The target is the RGS domain of human sorting nexin-14. The site is a mostly helical surface with short stretches of loop, where hydrophobic side chains lie among charged ones.

Target sequence: ELKQIREQQDLLFRFMNFLKQEGAVHVLQFCLTVEEFNDRILRPELSNDEMLSLHEELQKIYKTYCLDESIDKIRFDPFIVEEIQRIAEGPYIDVVKLQTMRCLFEAYEHVLSLLENVFTPMFCHSDEYFRQL

The starting binder is an antibody Fv: VH: QVQLVQSGAEVKKPGASVKVSCKASGYTFTDYYIHWVRQAPGQGLEWVGWIDPESGETFYAQKFRGRVTMTRDTSISTAYMELSRLRSDDTAVYYCARSGYINFGVYFDYWGRGTLVTVSS VL: QAVLTQPPSVSGAPGQRVTISCTGSSSNIGRVNYVHWYQQLPGTAPKLLIYGNNKRLSGVPDRFSGSKSGTSASLAITGLQAEDEADYYCQSGDYRTEPAVFGGGTQLTVL

Here is the predicted structure of the unmutated complex.
């Protein structure tokens, strides 16, 4: 059901509007951002340029979703935040350690569960879902 | 060019042990895990375990715990798998394979050619 | 007993499309685990073909594609060629128990 929403541009747009009304668009944005990050880091061998770019992206993820001062902060387990922080604030070459660390996986799983089990059912019963031409 | 070169075929009797080697070249040996996967004749692939060459940490499939030991020698970029108390159903080709770990799962981008271990009475 | 279920064999004529299924459960193929595919030519080691559900390894023809939906994955081969005759394995894992779990394998015959 969430998969169907994401595959249809008109439906995805409506879902994003619904999430904005609920103050939760950043939940979907985190999910999409981490998926793109993981697709990039999956590559069998990463170049120095790729490591630099991925490290910059991780720093953006940390700043946007983990820092107390961010309006888009998501409440993750403190241990998860600590592990993300260590890599984001460390040398760029350490980004490859994320390939074996569980912190992003667990954060993503939590957020994906929230989208699938809470927000998708709410959306499917909302005015935004039924607004058709 | 990444290569994993394995030791030659072995013939063993039940109850014996075998030690298979896997020499890595073309990359930094300690940056990637070494896994062992076996394949009995005419059968599918079966994962045995992994070793982290940097730390020496190992993790074994439940089926092999107590009989398998994985080690490495970083000075010669070589991983080893030793299987003890051999049985006839341990007859298989034993592969070593390299992985770059990914948050959402392990995959094996380079494989050795395999070492046939035959256990016969 | 393979944890991931594949058909034992599939066949197709040159130029046709074939698919190979891989069925697991929520603990292995489910929400978050990637599925990978290997080709094993007779007498050789397996070779990585598809990683991360749908990404081709460098040098793999674009007529090979992968997909994942729910607790199942699929490898599709279009424009089937004689050289594609091989065994194909899907692989997933559970990072909490065993990081690598293979399907039983599928023998592809090109008619």

Every structure and every change in binding described here comes from computation, not from measurement. Binder residues are marked HC for the heavy chain or LC for the light chain, and unmarked residues belong to the target. Numbering is sequential along each chain and follows no antibody scheme.

## Candidate 1

In CDR-H1, HC Tyr32 hydrogen-bonds to the backbone of Pro44, while LC Gly52 in CDR-L2 just grazes Leu42. Which is predicted to bind more tightly, HC Y32H + LC G52Y or the starting design?

The starting design, by far, so it remains the working design. The candidate cannot be placed reliably on the target. A tyrosine may not fit where glycine sat, though this pair does not isolate the cause.

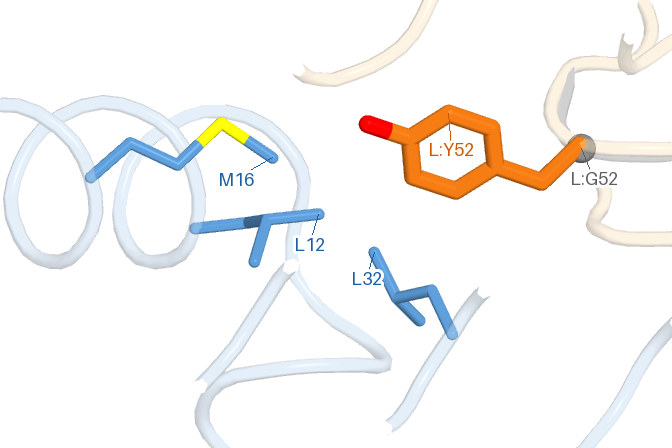
LC G52Y with target Leu12, Met16 and Leu32, the old binder overlaid on the new pose (old side chain gray, new orange, target blue). Here and below, any dashes link polar atoms that lie close in one sampled model; a bond that most other predictions lack is treated as absent in the text.

## Candidate 2

HC Y32H + LC V32G replaces the same tyrosine at Pro44, along with a CDR-L1 valine that rests against Tyr108. Is binding expected to be tighter or looser?

Tighter, and both substitutions enter the working design. Neither new residue keeps a steady contact, but LC Leu57 now meets Pro44. The binder may settle differently, although the contacts do not really explain the gain.

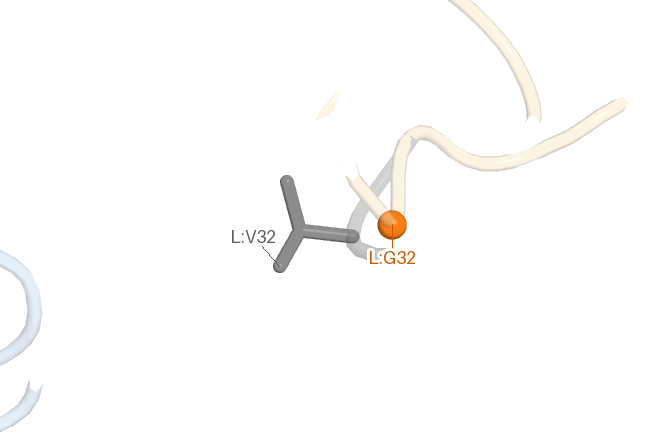
LC V32G, with the old binder overlaid on the new pose and no target residue near enough to draw.

## Candidate 3

HC Gly100 in CDR-H3 brushes Gln99, and LC Lys55 in CDR-L2 lies against Asp39. Is HC G100K + LC K55N predicted to strengthen, weaken or preserve binding?

It preserves binding, by this estimate, and is not adopted. HC Lys100 leans on Gln99, while LC Asn55 only skims Leu42. Hydrogen bonds to Asn38 and Arg102 appear elsewhere as packing at Pro44 is lost, so gains and losses may cancel.

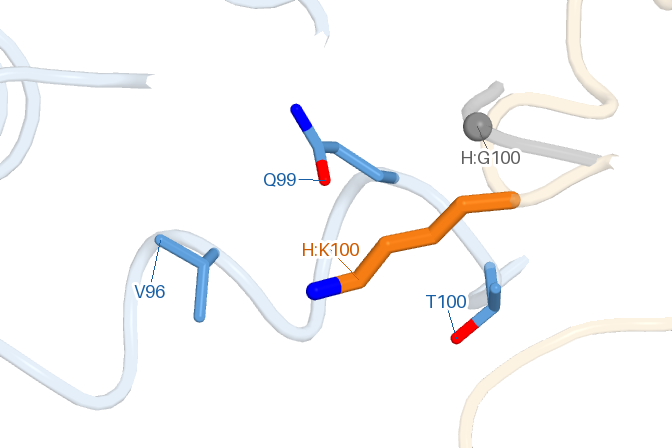
HC G100K beside target Val96, Gln99 and Thr100.

## Candidate 4

In the working design, LC Arg31 of CDR-L1 forms a salt bridge with Glu109. Does LC R31F improve modelled binding, or is it a liability?

It is a severe predicted liability and is dropped. No dependable binding arrangement emerges. This acidic stretch of helix probably favors a positive partner, which phenylalanine cannot supply.

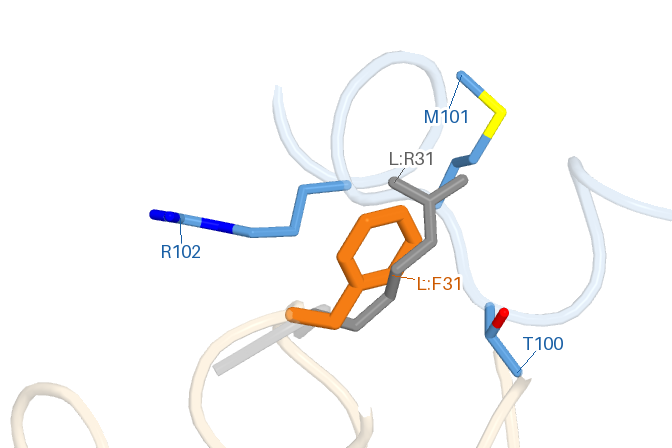
LC R31F with target Thr100, Met101 and Arg102, the old binder overlaid on the new pose.

## Candidate 5

LC Leu57 in CDR-L2 sits against Pro44. Is LC L57M expected to improve recognition of the target?

No, predicted recognition is essentially unaffected, and leucine stays. Methionine covers the same proline, suggesting that either hydrophobic side chain serves. Elsewhere, the binder's backbone gains hydrogen bonds to Thr100 and Lys3, while LC Tyr95 loses contact with Arg102.

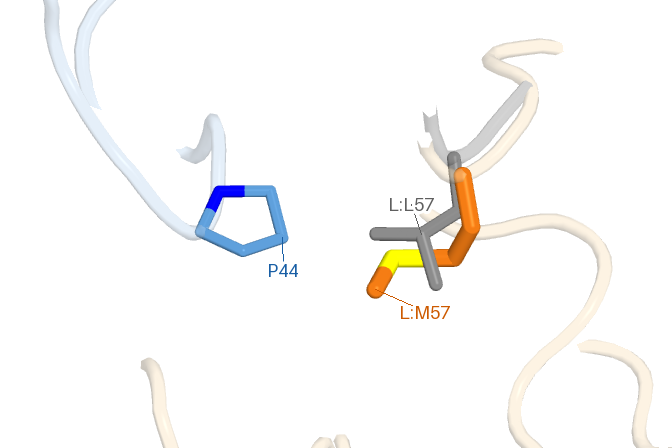
LC L57M beside target Pro44.

## Candidate 6

HC Asn103 in CDR-H3 hydrogen-bonds to the Met101 backbone and touches Phe105. LC Arg96 in CDR-L3 also touches Phe105 and forms salt bridges with Glu106 and Glu109. After HC N103I + LC R96S, is computed binding increased, decreased or unchanged?

Greatly decreased, and the pair is discarded. The model finds no convincing complex. Lost charge pairing, crowding by the branched isoleucine, or both could be responsible.

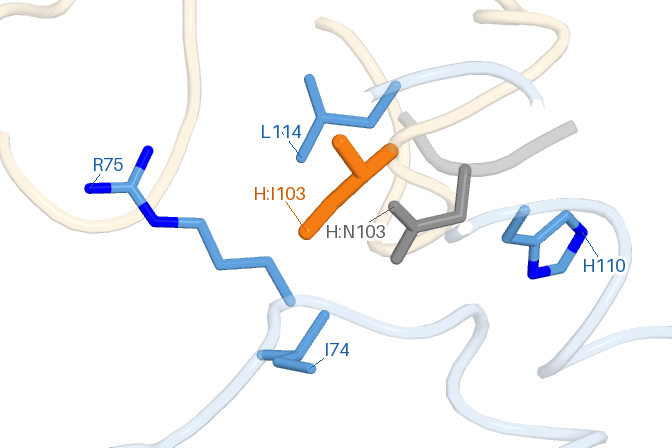
HC N103I with target Ile74, Arg75, His110 and Leu114, the old binder overlaid on the new pose.

## Candidate 7

In CDR-H3, HC Tyr107 lies across Leu42 and Pro44 and hydrogen-bonds to the Leu42 backbone, while HC Tyr110 scarcely reaches Glu45. Which is predicted to bind more tightly, HC Y107V + HC Y110K or the working design?

Probably the working design, which is retained. HC Val107 hardly reaches Leu42, and HC Lys110 only grazes Glu45. New contacts elsewhere, including a salt bridge from HC Arg98 to Glu45, seem not to make up for the ring and hydroxyl of HC Tyr107.

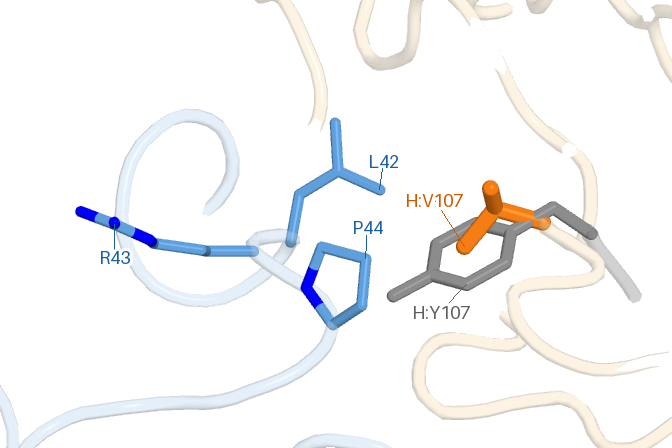
HC Y107V beside target Leu42, Arg43 and Pro44.

## Candidate 8

HC N103I + HC Y107E replaces the asparagine bonded to the Met101 backbone and the tyrosine bonded to that of Leu42. Is predicted binding tighter or looser?

Far looser, and neither substitution is kept. The candidate's placement is too uncertain to read contacts from. Glutamate is plausibly a poor neighbor for nonpolar Leu42 and Pro44, but HC N103I, shared with candidate 6, is also suspect.

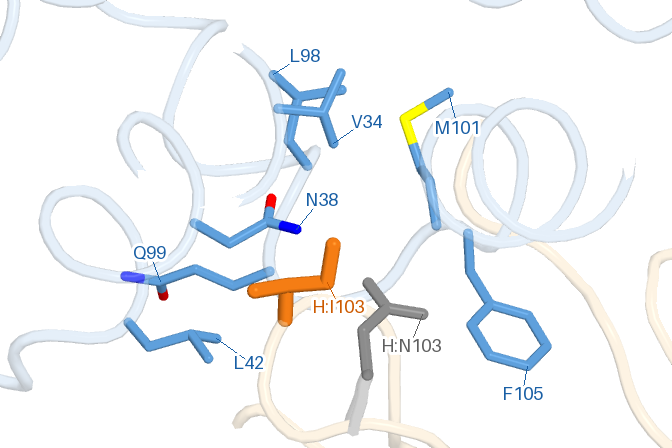
HC N103I among target residues including Leu98, Gln99, Met101 and Phe105.

## Candidate 9

HC Ile102 in CDR-H3 touches Thr100 and pairs backbone to backbone with Gln99, whereas LC Thr97 in CDR-L3 has no lasting contact. Does HC I102P + LC T97S strengthen, weaken or preserve computed binding?

It weakens it sharply, by this estimate, and is set aside with no trustworthy pose. Proline lacks a backbone NH and restricts loop shape, so it may disrupt the pairing with Gln99, though it is not tested alone.

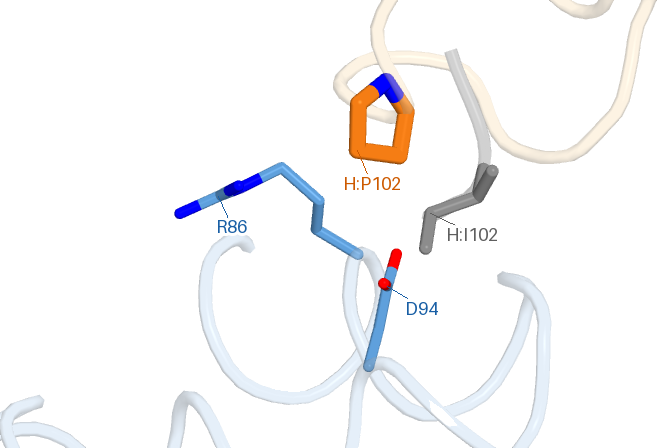
HC I102P with target Arg86 and Asp94, the old binder overlaid on the new pose.

## Candidate 10

HC Gly100 only brushes Gln99, and LC Gly32 has no steady partner. Is HC G100R + LC G32L predicted to improve binding, or is it a liability?

It improves predicted binding, and both substitutions are carried forward. HC Arg100 lies along Gln99 and Thr100, hydrogen-bonding to Gln99 and the Val96 backbone. LC Leu32 meets Tyr108, while LC Leu57 leaves Pro44. Either new side chain could help by reaching surface that glycine left uncovered.

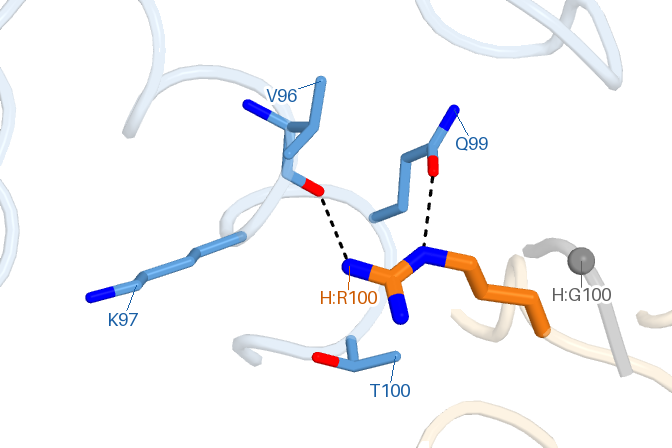
HC G100R beside target Val96, Lys97, Gln99 and Thr100.

## Candidate 11

LC Tyr95 in CDR-L3 now has no consistent contact. Does LC Y95W confer better modelled recognition of the target?

Yes, predicted recognition improves, and tryptophan joins the working design. It rests against Arg102, probably because the larger ring offers a broad, electron-rich face to the positive side chain.

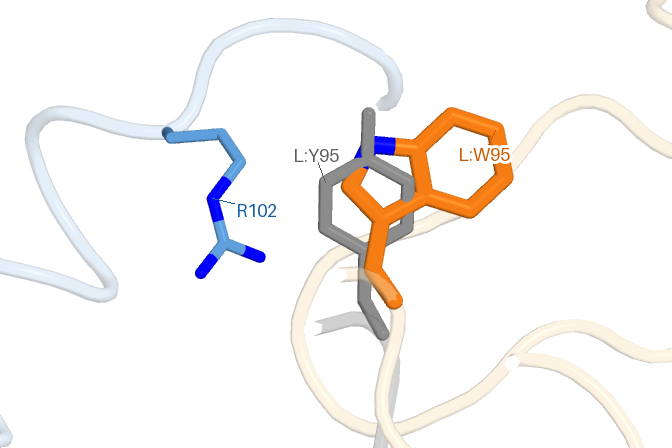
LC Y95W beside target Arg102.

## Candidate 12

LC Leu32 contacts Tyr108, and LC Trp95 contacts Arg102. With LC L32V + LC W95Y restoring the starting residues, is predicted binding increased, decreased or unchanged?

Decreased, so the working design stands. LC Val32 still meets Tyr108, and LC Tyr95 touches Arg102 and Phe105. The light chain gains other contacts, but CDR-H3 loses some with Pro44, Met101 and Arg102, so the smaller side chains may seat the binder less well.

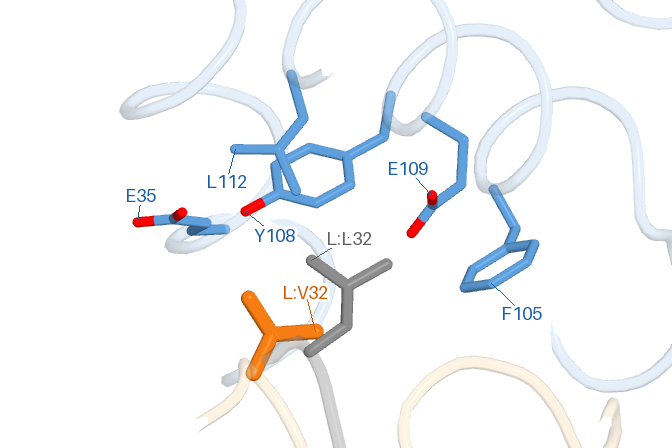
LC L32V with target Glu35, Phe105, Tyr108, Glu109 and Leu112.

## Candidate 13

LC Tyr34 in CDR-L1 presses on Leu42 and hydrogen-bonds to the side chain and backbone of Asp39. Which is expected to bind more tightly, LC Y34R or the working design?

The working design, by a wide margin, so tyrosine stays. The candidate yields no credible complex. Arginine complements the charge of Asp39, but probably cannot reproduce the fit of a rigid ring tipped with a hydroxyl.

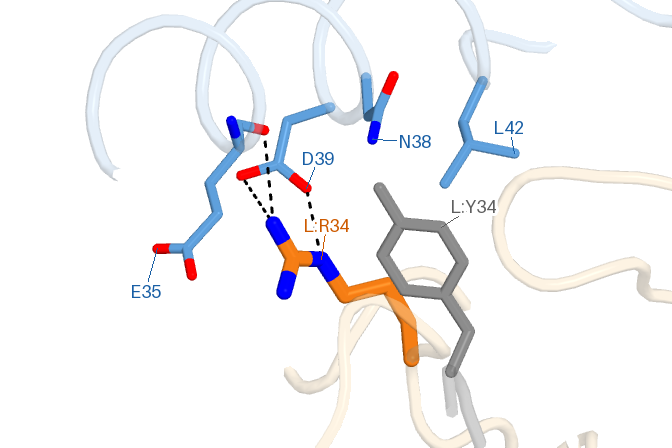
LC Y34R beside target Glu35, Asn38, Asp39 and Leu42.

## Candidate 14

HC Asn103 touches Phe105 and hydrogen-bonds to the backbones of Leu98 and Met101, while LC Gly30 in CDR-L1 grazes Lys3. Is modelled binding tighter or looser after HC N103A + LC G30I?

Tighter, and this becomes the working design. The HC Ala103 backbone hydrogen-bonds to Arg102 and the Gln99 backbone, while LC Ile30 has no steady contact. HC Phe104 reaches Leu104, LC Ser69 bonds to Glu7, and LC Asp94 forms a salt bridge with Arg102, although HC Arg100 loses its packing and its bond to Val96. Small alanine may let the loop settle where isoleucine would not, but the two substitutions are not separated.

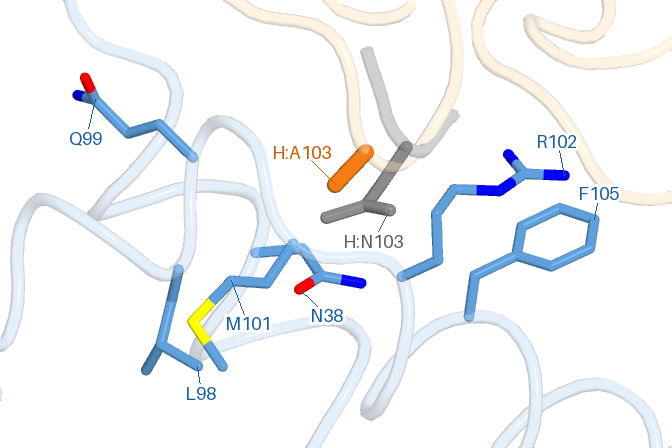
HC N103A among target Asn38, Leu98, Gln99, Met101, Arg102 and Phe105.

## Candidate 15

HC Ile102 touches Thr100 and pairs with the Gln99 backbone, and framework residue LC Tyr51 covers Leu42, Arg43 and Pro44. Is HC I102N + LC Y51Q estimated to strengthen, weaken or preserve binding?

It weakens binding greatly, by this estimate, and is rejected. No reliable pose is found. Both substitutions replace packing groups with polar amides, which may be costly to bury.

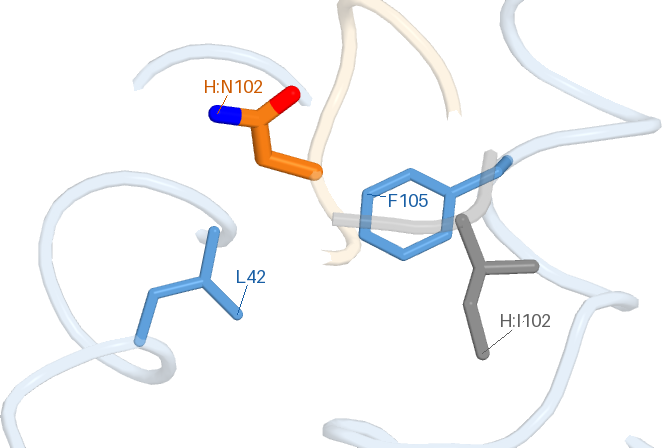
HC I102N with target Leu42 and Phe105, the old binder overlaid on the new pose.

## Candidate 16

HC Tyr101 in CDR-H3 rests on Leu42 and Gln99, and LC Asp94 in CDR-L3 pairs with Arg102. Does HC Y101L + LC D94Y improve computed binding, or is it a liability?

It is a major predicted liability and is not kept. HC Leu101 retains the same neighbors, but LC Tyr94 finds no steady partner. HC Ala103 trades its backbone hydrogen bonds for packing, and HC Phe104 leaves Leu104. Losing the polar network around Arg102 is a plausible cause.

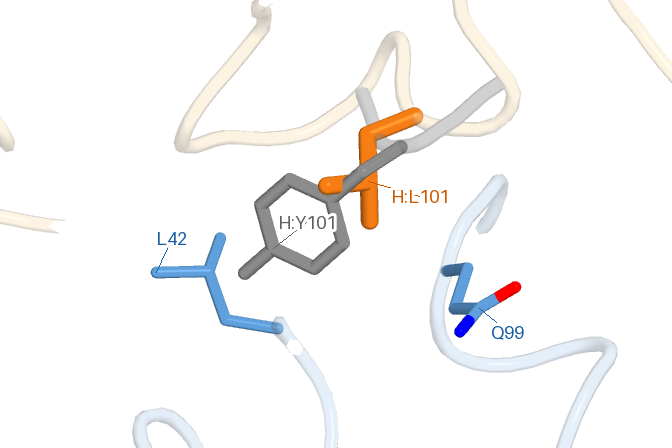
HC Y101L beside target Leu42 and Gln99.

## Candidate 17

LC Leu32 now nestles against Phe105, Tyr108 and Glu109. Is LC L32F predicted to improve recognition?

No, predicted recognition worsens, and leucine remains. Phenylalanine keeps those neighbors and adds Leu112, and other light-chain contacts appear too. The contacts do not explain the loss, though the rigid ring may fit with some strain.

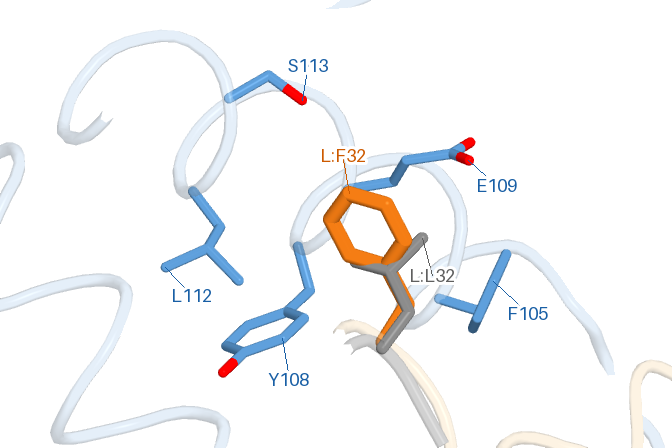
LC L32F with target Phe105, Tyr108, Glu109, Leu112 and Ser113.

## Candidate 18

LC Tyr34 still engages Asp39 and Leu42, and now also touches Asn38 and hydrogen-bonds to its backbone. In this setting, does LC Y34R leave computed binding increased, decreased or unchanged?

Greatly decreased again, with no well-defined pose, and the working design is retained. The same result in two backgrounds suggests that tyrosine's shape and hydrogen bonding matter more here than a complementary charge.

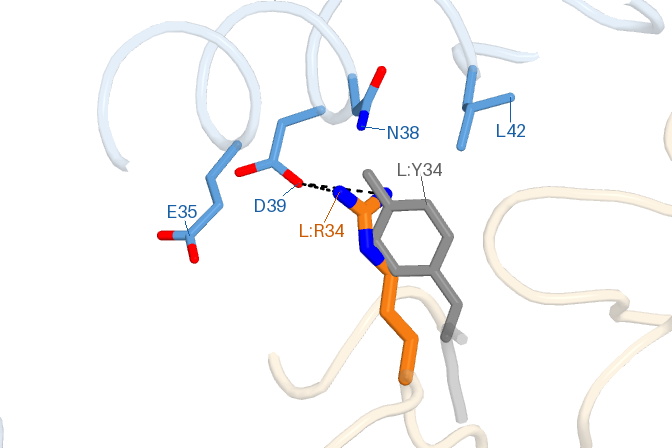
LC Y34R with target Glu35, Asn38, Asp39 and Leu42.

## Candidate 19

LC L32G removes the side chain lying against Phe105, Tyr108 and Glu109. Which is predicted to bind more tightly, this candidate or the working design?

The working design, by far, and it is kept. Glycine only skims Phe105, Tyr108 and Leu112, and HC Ala103 loses its bond to Arg102, despite new contacts elsewhere. Glycine was part of a gain in candidate 2, so reliance on leucine's packing probably reflects the interface that has formed since.

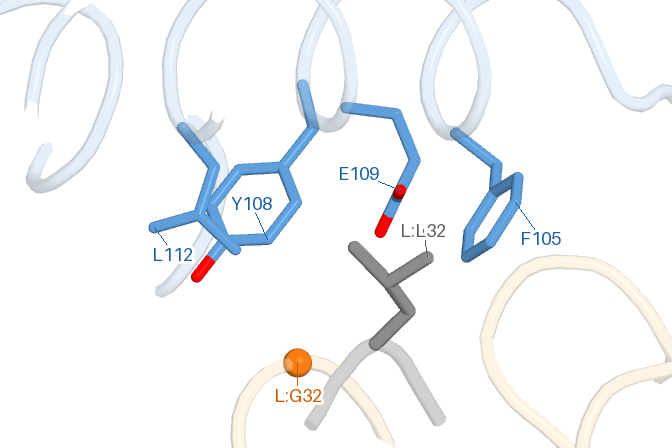
LC L32G beside target Phe105, Tyr108, Glu109 and Leu112.

## Which design comes out best?

Candidate 14 does, with far better predicted binding than the start. Relative to the starting sequence, it carries HC Y32H + HC G100R + HC N103A + LC G30I + LC V32L + LC Y95W, and its interface is modelled with confidence.

Its sequence: VH: QVQLVQSGAEVKKPGASVKVSCKASGYTFTDHYIHWVRQAPGQGLEWVGWIDPESGETFYAQKFRGRVTMTRDTSISTAYMELSRLRSDDTAVYYCARSRYIAFGVYFDYWGRGTLVTVSS VL: QAVLTQPPSVSGAPGQRVTISCTGSSSNIIRLNYVHWYQQLPGTAPKLLIYGNNKRLSGVPDRFSGSKSGTSASLAITGLQAEDEADYYCQSGDWRTEPAVFGGGTQLTVL

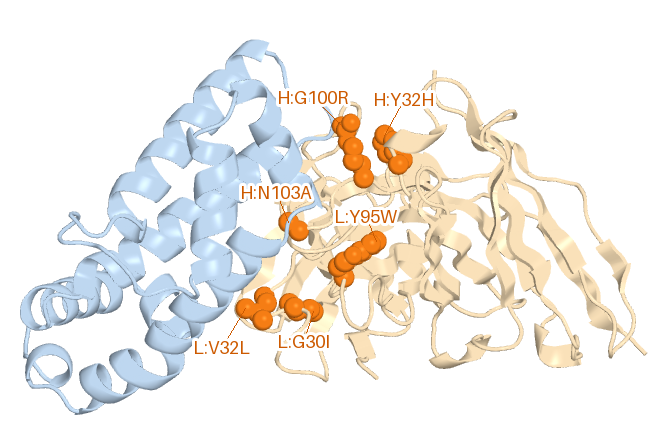
The whole final complex, with the target pale blue, the binder pale orange and side chains that differ from the start as orange spheres.

## What does this target want from a binder?

The predictions favor tyrosines around the stretch from Asn38 to Pro44. HC Tyr101, HC Tyr107, LC Tyr34 and LC Tyr51 all meet Leu42, with HC Tyr107 and LC Tyr34 adding hydrogen bonds. Phe105 and Tyr108 take hydrophobic cover from HC Phe104 and LC Leu32, where a medium aliphatic side chain outperforms both phenylalanine and glycine in the final setting.

They also favor a CDR-H3 backbone that pairs with Gln99, here through hydrophobic HC Ile102 and small HC Ala103. Opposite charges complete the interface, with LC Arg31 at Glu116, LC Lys55 at Asp39 and LC Asp94 at Arg102, although the lysine appears less essential. Tryptophan at LC 95 is the only gain traced to a single substitution, yet it is not a steady contact in the final model.

The predictions argue against arginine at LC 34 and phenylalanine at LC 31. With less certainty, because the substitutions come in pairs, they also disfavor proline or asparagine at HC 102, isoleucine at HC 103, a bulky ring at LC 52, and giving up LC Asp94 or the other tyrosines around Leu42.